# Fitting an antibody to a charged helical face of an ester cyclase

A surface that mixes positive, negative and nonpolar side chains poses an awkward chemical problem. A binder has to displace water from it, and a side chain that suits one residue may repel its neighbor. Here that surface is a mostly helical face of an ester cyclase from the Terrabacteria group, and the binder is an antibody Fv. All structures and binding outcomes below are computed predictions, not measurements.

Target sequence: MSTDDNKRVVSEFVRRCQDQHDLGFADEVFHPRFVNHYRPEGRVIPSGERPASGFQAFYGQLLRAFPDARMEIDEQIAEGDLVSTRKTLRGTHRGELWGLAPTGNTVEFEFIDIFRVADGMLIEHWTSMDLGALKSQLQTPRP

Starting design: VH: QVQLQESGPGLVKPSETLSLTCTVSGFIDESSTFHWVRQAPGKGLEWLGVIYYDGNTKYNTPFTSRLTISVDTSKNQFSLKLSSVTAADTAVYYCARGRSSVNQHWGQGTLVTVSS VL: EIVLTQSPDFQSVTPKEKVTITCRASQSVFKFLHWYQQKPDQSPKLLIKHAKPLQSGIPSRFSGSGSGTDFTLTINSLEAEDAATYYCQQSFGSSWTFGQGTKLEIK

Here is the predicted structure of the unmutated complex.
């Protein structure tokens, strides 16, 4: 598949799952051998019977904290079978997140991730999240 | 056993709002999606839109300004409102239920005629 | 924006023939192409989701193939009950459009 095709698969995952909250689409687009390389120290590493269950658990947690979340793709580049996406989550903190009670603050924080695409499906994933900006925004008192 | 039943007026005057309800028999859960599809007499199927369990919607582009789909999970119902109708909106209207994007269960359809 | 074009629009067929219906997408929909059957005065019925897998209860004479932009629904030994209109639908783009339909009639 072309690099443009690979971008379209990844961007559709972002739009359907992360922007429109259709988490069920992840079960359609994640490859049976999907592997997520995200293993932050101190975080629960998702354990899934289905390829998409880890993503669904993690992002479902974010949606409970930010029920109005929207995800915008800021930039996308591709080479070979890899797609890198810079994207921004915007929402309002209205549910518990990692032990922090809802603050009512608006948040805007960035993800940069890489997916490998095989057979029109997502097969590998790496991510970096701007958790520092998120924590700062949640700790800032509202005016 | 999932069953769907469309209900609403069969005759609507031009410029008014077409309003339909779909009642779902059987269980509804967070992975359920609910669709409206129409078919003008002698024509093909036209997808109108979908509503997710959480109330998010996606509409077919020509309808974004006139179409509202809503869901009432306490009554196992979802509804369609299409404003400013013309004779071109005369069609059989189907409701359907699926998971994500694929419709496995369909109602019987209801004919709505737009006429003065 | 994704347009699905089916071919043929209409075909008169003889029982036991092999029938091939095509669906071409204006841009790639990968595997996210589905086939429905609609008999006269009935609701559509899902035959195939995601290009190839048959739905439960669908006779094995039906098969699907293709990916990307070119898709095929095949009926390997047509039966009289297969006289219907067949629609492809894509679920990848922003609007989940149908093809215009292919009507099969028995000679």
């Amino acid at each position: 598949m072309s690099t443009d095709d690979n971008k379209r698969v990844v961007s559709e995952f972002v739009r359907r799952c992360q922007d429109q909250h259709d988490l069920g689409f992840a079960d359609e687009v994640f490859h049976p051998r999907f592997v997520n390389h995200y293993r932050p120290e101190g975080r629960v590493i998702p354990s899934g019977e289905r390829p998409a269950s880890g993503f669904q658990a993690f992002y479902g947690q974010l949606l409970r904290a930010f029920p109005d979340a929207r995800m915008e793709i800021d930039e996308q580049i591709a080479e070979g079978d890899l797609v890198s996406t810079r994207k921004t989550l915007r929402g309002t903190h209205r549910g518990e997140l990692w032990g922090l009670a809802p603050t009512g603050n608006t948040v805007e924080f960035e993800f940069i991730d890489i997916f490998r695409v095989a057979d029109g499906m997502l097969i590998e994933h790496w991510t970096s999240m701007d958790l520092g900006a998120l924590k700062s925004q949640l700790q800032t008192p509202r005016p | 056993q999932v069953q769907l039943q469309e209900s609403g007026p069969g005759l609507v005057k031009p410029s008014e709002t077409l309003s339909l309800t779909c009642t779902v028999s059987g269980f509804i859960d967070e992975s359920s999606t609910f669709h409206w599809v129409r078919q003008a007499p002698g024509k093909g199927l036209e997808w109108l839109g979908v509503i997710y369990y959480d109330g998010n919607t996606k509409y077919n582009t020509p309808f974004t300004s006139r179409l509202t789909i809503s869901v009432d999970t306490s009554k196992n119902q979802f509804s369609l409102k299409l404003s400013s109708v013309t004779a071109a909106d005369t069609a059989v209207y189907y409701c359907a239920r699926g998971r994500s994007s694929v419709n496995q269960h369909w109602g019987q359809g209801t004919l709505v005629t737009v006429s003065s | 924006e994704i347009v699905l074009t089916q071919s043929p629009d209409f075909q008169s067929v003889t029982p036991k023939e092999k029938v091939t219906i095509t669906c071409r997408a204006s841009q790639s929909v990968f595997k996210f192409l589905h086939w429905y059957q609609q008999k006269p005065d009935q609701s559509p019925k899902l035959l195939i989701k995601h290009a190839k897998p048959l739905q439960s209860g669908i006779p094995s004479r039906f098969s699907g193939s293709g990916s990307g932009t070119d898709f095929t629904l095949t009926i390997n030994s047509l039966e009289a009950e297969d006289a219907a209109t067949y629609y492809c639908q894509q679920s990848f783009g922003s609007s989940w459009t149908f093809g215009q339909g292919t009507k099969l009639e028995i000679k």

Residues are numbered sequentially along each chain, rather than by an antibody numbering scheme. Each trial makes a single mutation in the parent, meaning the best design so far.

## The patch around target Phe25

The first trial is light-chain p.Phe32Lys, in CDR-L1, where the phenylalanine rests against target Phe25 and Val29. Predicted binding deteriorates sharply, and the parent stays. The variant cannot be placed reliably on the target, so its contacts are unknown. A likely explanation is that lysine gives up the ring's nonpolar packing and brings a charge to a greasy patch.

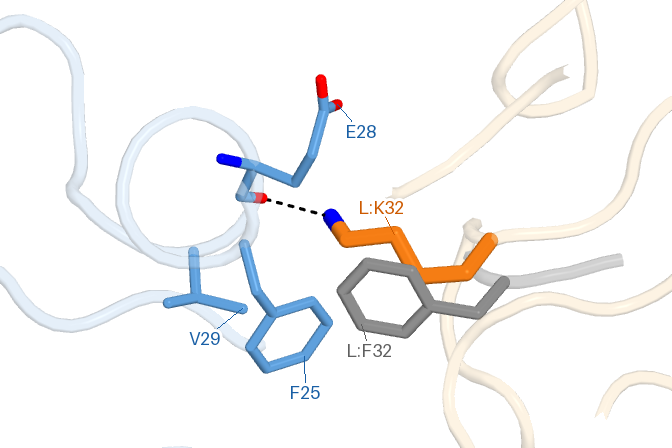
Light-chain p.Phe32Lys, with the old side chain in gray, the new one in orange, and target Phe25, Glu28 and Val29 in blue. In every panel, a dashed line is a polar contact in that particular model; only those that persist from model to model count as bonds in the text.

Next is heavy-chain p.Ser100Thr, in CDR-H3. The serine hydrogen-bonds to target Arg16, Asp22 and Glu28. Grafting this mutation onto the parent greatly loosens its predicted grip, so serine stays. Again, no trustworthy bound arrangement emerges. Threonine keeps the hydroxyl but adds a methyl group, which suggests that this polar niche has little room for a branched side chain.

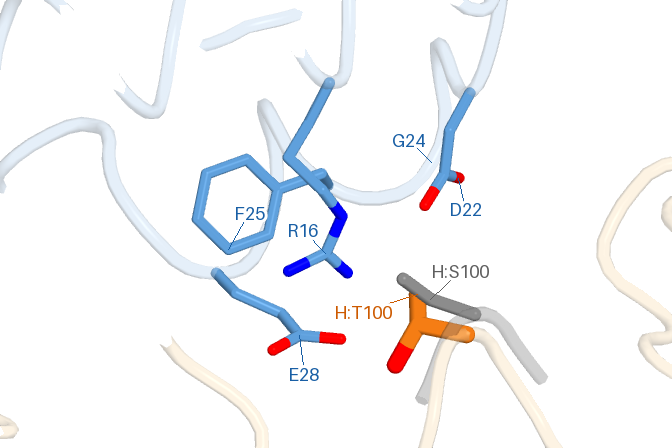
Heavy-chain p.Ser100Thr, overlaid on the parent's pose, with target Arg16, Asp22, Gly24, Phe25 and Glu28.

## CDR-H2 and the loop at target His21

Heavy-chain p.Asp54Ser replaces an aspartate that only grazes target His21. The variant is predicted to be a stronger binder than the parent and takes its place. The new serine settles against His21, while heavy-chain Ser100 gains packing against target Phe25 and a hydrogen bond to its backbone. A small, neutral side chain may approach this loop more easily than a carboxylate, which holds tightly to water.

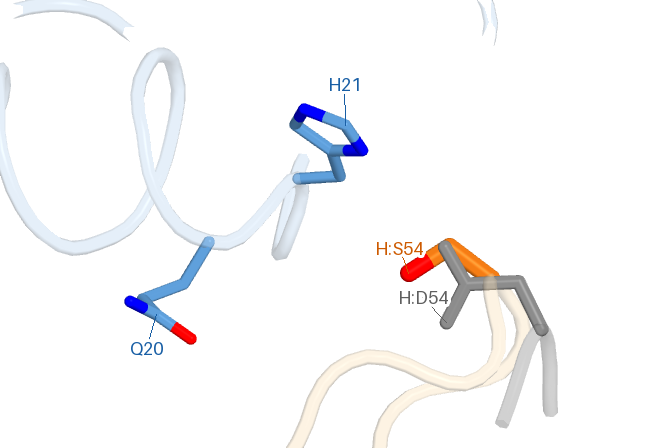
Heavy-chain p.Asp54Ser beside target Gln20 and His21.

In the same CDR, heavy-chain p.Tyr52Pro swaps out a tyrosine that lies against target Gln20 and Asp22. The computed change in binding is a decrease, and tyrosine is retained. Proline still meets Asp22 but no longer Gln20, and heavy-chain Ser100 loses its hydrogen bond to Asp22. The smaller ring probably cannot span the same surface, and it may also constrain the loop's backbone.

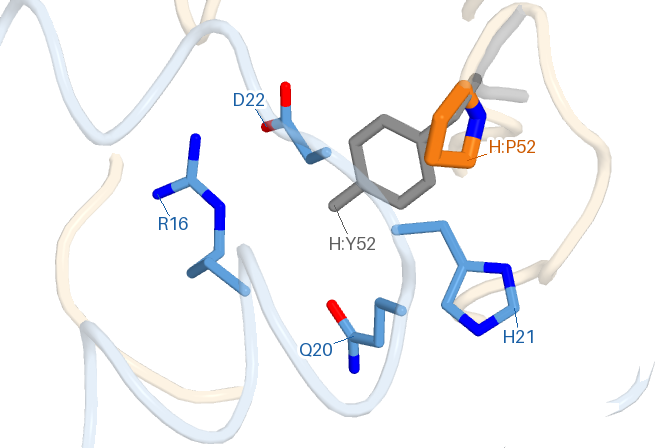
Heavy-chain p.Tyr52Pro with target Arg16, Gln20, His21 and Asp22.

## The light chain's contact surface and outskirts

Light-chain p.Phe92His alters a CDR-L3 ring that sits on target Arg8, Val9 and Glu12. Predicted binding remains comparable, and the parent keeps phenylalanine. Histidine leaves that patch and only brushes target Arg15.

The heavy-chain contacts shift too. Its Glu30 gains a salt bridge to target Arg64, and its Ser31 and Tyr52 gain packing against target Leu23 and His21, respectively. Meanwhile, it loses some contacts with target Gln20, Phe25 and Glu28. These gains and losses may roughly cancel.

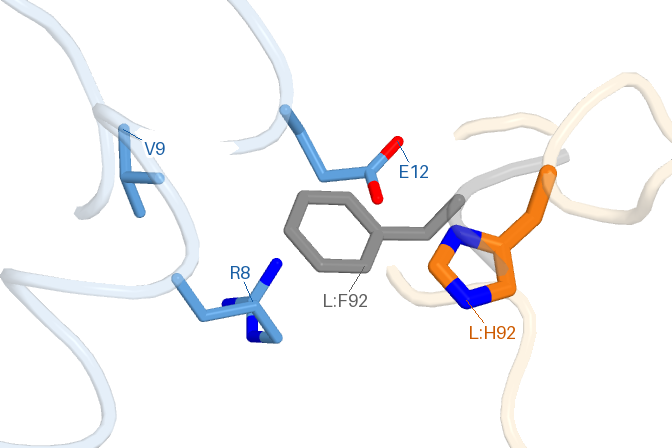
Light-chain p.Phe92His with target Arg8, Val9 and Glu12.

Light-chain p.Gln55Glu adds a negative charge at a CDR-L2 position with no lasting target contact. Introducing it tightens the predicted grip, and this variant becomes the parent. The glutamate makes no stable contact either, although heavy-chain Ser100 picks up a hydrogen bond to target Glu28. An indirect effect on CDR-H3 is possible, but the contacts do not establish a cause.

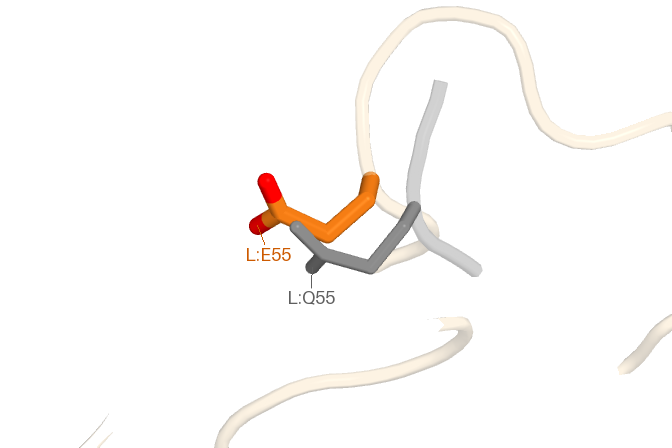
Light-chain p.Gln55Glu, with no target residue near enough to draw.

## Around target Arg15

Heavy-chain p.Lys58Asp reverses a charge in CDR-H2. The lysine sits near the similarly charged target Arg16 in the starting design and has no consistent partner in the current parent. The variant is modelled as a stronger binder and is carried forward.

The aspartate forms a salt bridge with target Arg15 and a hydrogen bond to target Gln20. Heavy-chain Tyr52 gains packing and a hydrogen bond with target Arg16, and the backbone of heavy-chain Thr57 bonds to Gln20. In exchange, heavy-chain Ser100 gives up hydrogen bonds to target Arg16 and Glu28. An acid probably complements this arginine-bearing stretch of helix better than another positive charge does.

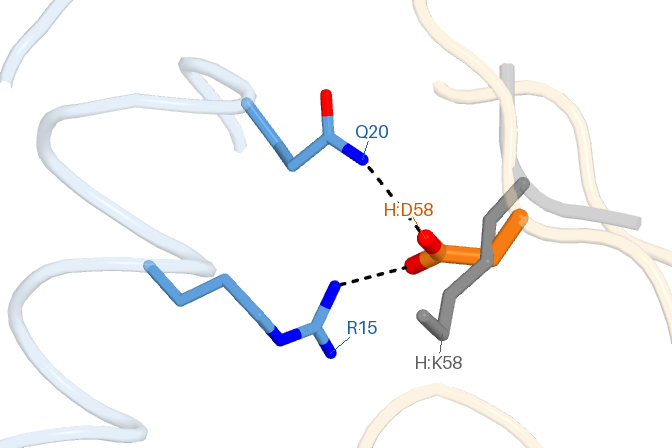
Heavy-chain p.Lys58Asp with target Arg15 and Gln20.

Light-chain p.Gly93Trp places a large ring in CDR-L3, where the glycine backbone hydrogen-bonds to target Glu12 and Arg15. The predicted effect is a large decrease in binding, so glycine stays. Tryptophan leans on target Arg8, but those backbone bonds disappear. Light-chain Ser28 and Phe30 lose their hold on Arg8, and light-chain Phe32 leaves target Phe25, although Phe30 gains contact with target Gly120. The added bulk seems to disturb the way the light chain sits.

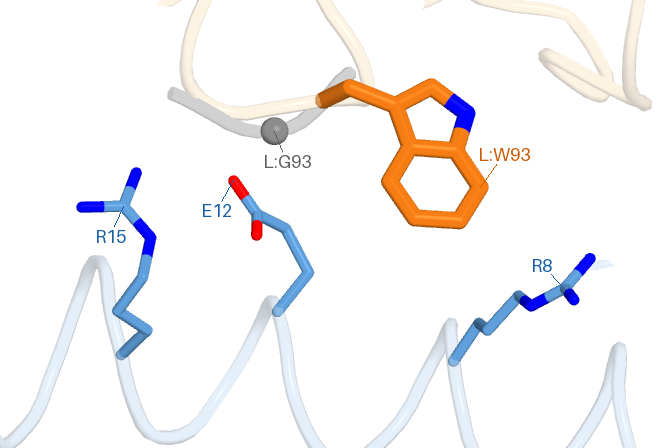
Light-chain p.Gly93Trp with target Arg8, Glu12 and Arg15.

Light-chain p.Gly93Phe puts a smaller ring in place of the same hydrogen-bonded glycine. Computed binding deteriorates, though less severely, and the parent is unchanged. Phenylalanine likewise trades the backbone bonds for packing against target Arg8. Light-chain Ser28 and Phe30 again lose Arg8 as Phe30 reaches target Gly120, and heavy-chain Asn56 loses a hydrogen bond to target Arg70. Both aromatic variants suggest that glycine's small size or flexibility lets the backbone approach the helix.

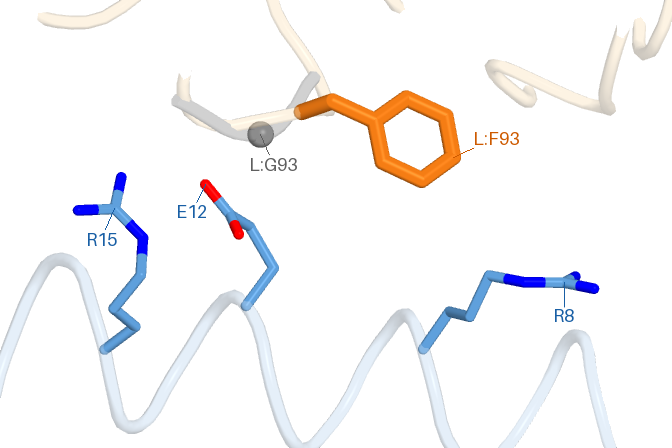
Light-chain p.Gly93Phe with target Arg8, Glu12 and Arg15.

## Polar side chains across the heavy-chain loops

Heavy-chain p.Asn56Glu changes a CDR-H2 asparagine that rests on target Gln20 and hydrogen-bonds to both its backbone and target Arg70. The mutation leaves the predicted grip essentially unchanged and is not kept. Glutamate preserves the packing and forms a salt bridge with Arg70, but lacks the bond to the Gln20 backbone. The new charge pair may simply repay what is lost.

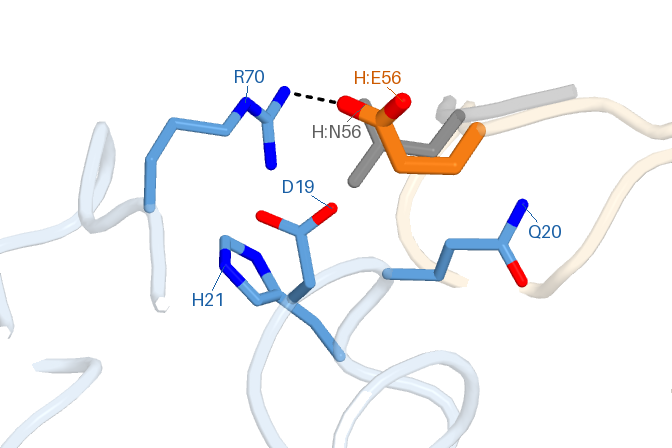
Heavy-chain p.Asn56Glu with target Asp19, Gln20, His21 and Arg70.

Heavy-chain p.Arg99Ser shortens a CDR-H3 residue that has only glancing contact with target Glu28. The variant is expected to bind about as well as the parent, which stays. Serine is just as marginal a partner for Glu28, and heavy-chain Ser100 and Ser101 lose backbone-mediated hydrogen bonds to target Gly24 and Glu28, respectively. Despite the opposite charge nearby, the arginine appears to contribute little.

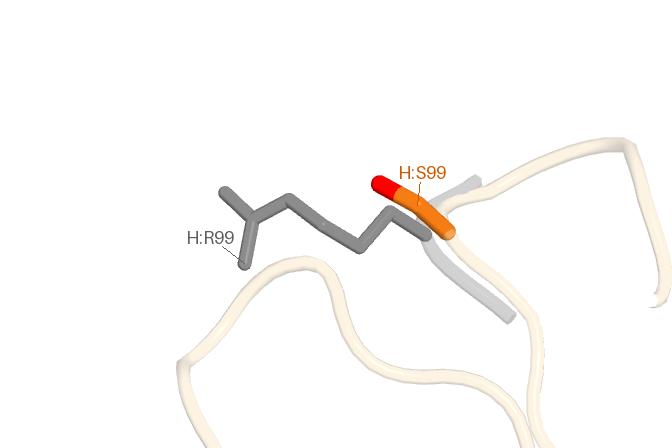
Heavy-chain p.Arg99Ser, with no target residue close enough to show.

Heavy-chain p.Glu30Gly removes a CDR-H1 side chain at a position that only skims target Asp22. The calculation shows no appreciable change in binding, and glutamate remains. Glycine keeps the same faint contact, consistent with a peripheral position that matters little in this parent.

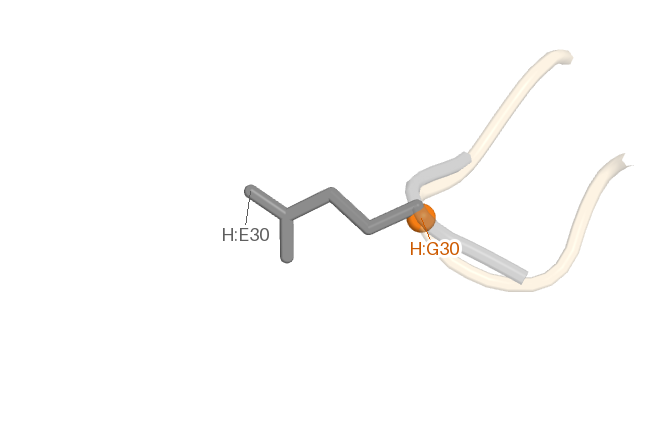
Heavy-chain p.Glu30Gly, with no target residue within drawing range.

## CDR-L3 along the target helix

Light-chain p.Ser91Asp introduces an acid where the parent's serine lightly touches target Arg16. Predicted binding stays comparable, and the mutation is not adopted. Aspartate also only grazes Arg16, forming no salt bridge. Heavy-chain Tyr52 loses its hydrogen bond to that arginine, and heavy-chain Ser101 loses its bonding to target Glu28. Opposite charges apparently need suitable geometry as well as proximity.

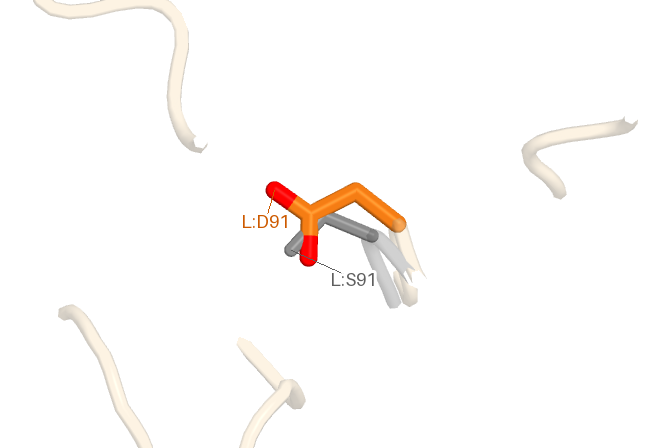
Light-chain p.Ser91Asp, with no target residue near enough to include.

Light-chain p.Phe92Glu replaces the ring lying across target Arg8, Val9 and Glu12. This mutation greatly loosens the modelled grip, so phenylalanine stays. Glutamate forms a salt bridge with Arg8 but also sits close to the negative Glu12. Heavy-chain Tyr52 loses its contacts with target Arg16, and heavy-chain Ser100 loses its bond to the backbone of target Phe25. Since histidine is tolerated without the original packing, charge repulsion is a likelier explanation than lost packing alone.

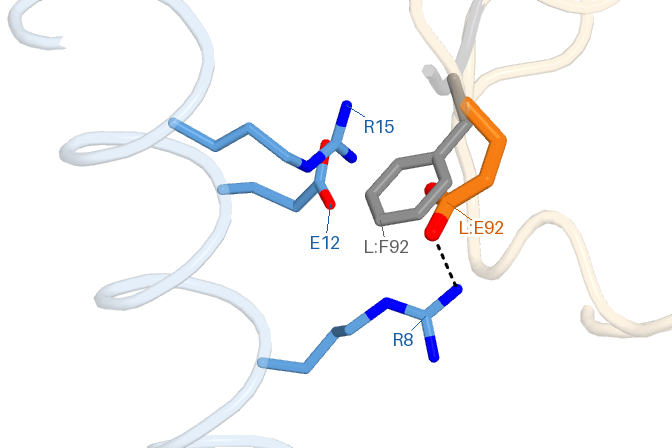
Light-chain p.Phe92Glu, with the parent overlaid on the variant's pose beside target Arg8, Glu12 and Arg15.

## The whole interface

The best design overall carries heavy-chain p.Asp54Ser and p.Lys58Asp together with light-chain p.Gln55Glu. It is predicted to bind far better than the starting design, and its interface is modelled with confidence.

Final design: VH: QVQLQESGPGLVKPSETLSLTCTVSGFIDESSTFHWVRQAPGKGLEWLGVIYYSGNTDYNTPFTSRLTISVDTSKNQFSLKLSSVTAADTAVYYCARGRSSVNQHWGQGTLVTVSS VL: EIVLTQSPDFQSVTPKEKVTITCRASQSVFKFLHWYQQKPDQSPKLLIKHAKPLESGIPSRFSGSGSGTDFTLTINSLEAEDAATYYCQQSFGSSWTFGQGTKLEIK

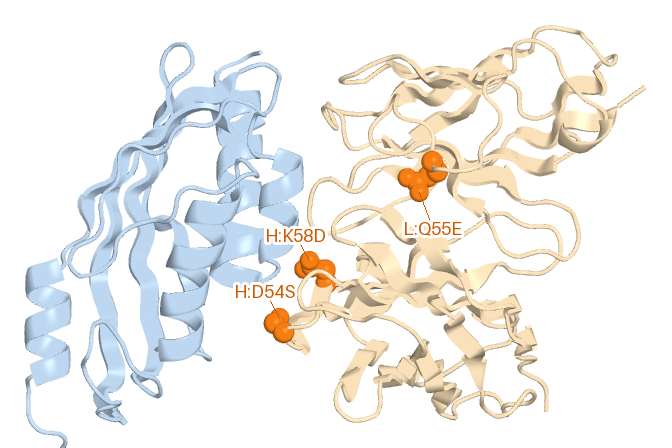
The final complex, with the target in pale blue, the binder in pale orange and the side chains that differ from the start as orange spheres.

On the light chain, the predictions favor aromatic packing and a close backbone approach. Phe32 covers target Phe25 and Val29, while Phe92 and the unvaried Phe30 lie over target Arg8 and Val9. Histidine is tolerated at position 92, and Gly93 offers its backbone to target Glu12 and Arg15. Glutamate is preferred at position 55, for reasons the contacts leave unclear.

On the heavy chain, they favor an acid at position 58 facing target Arg15, a broad tyrosine at 52, and small serines at 54 and 100, against target His21 and Phe25. Position 56 accepts asparagine or glutamate opposite target Arg70, while positions 30 and 99 tolerate trimming.

The predictions argue against lysine at light-chain 32, an acid at light-chain 92, bulky rings at light-chain 93, proline at heavy-chain 52 and branching at heavy-chain 100. Within the contact surface, they favor adding a charge where it reaches a partner without meeting a like charge or sacrificing existing packing.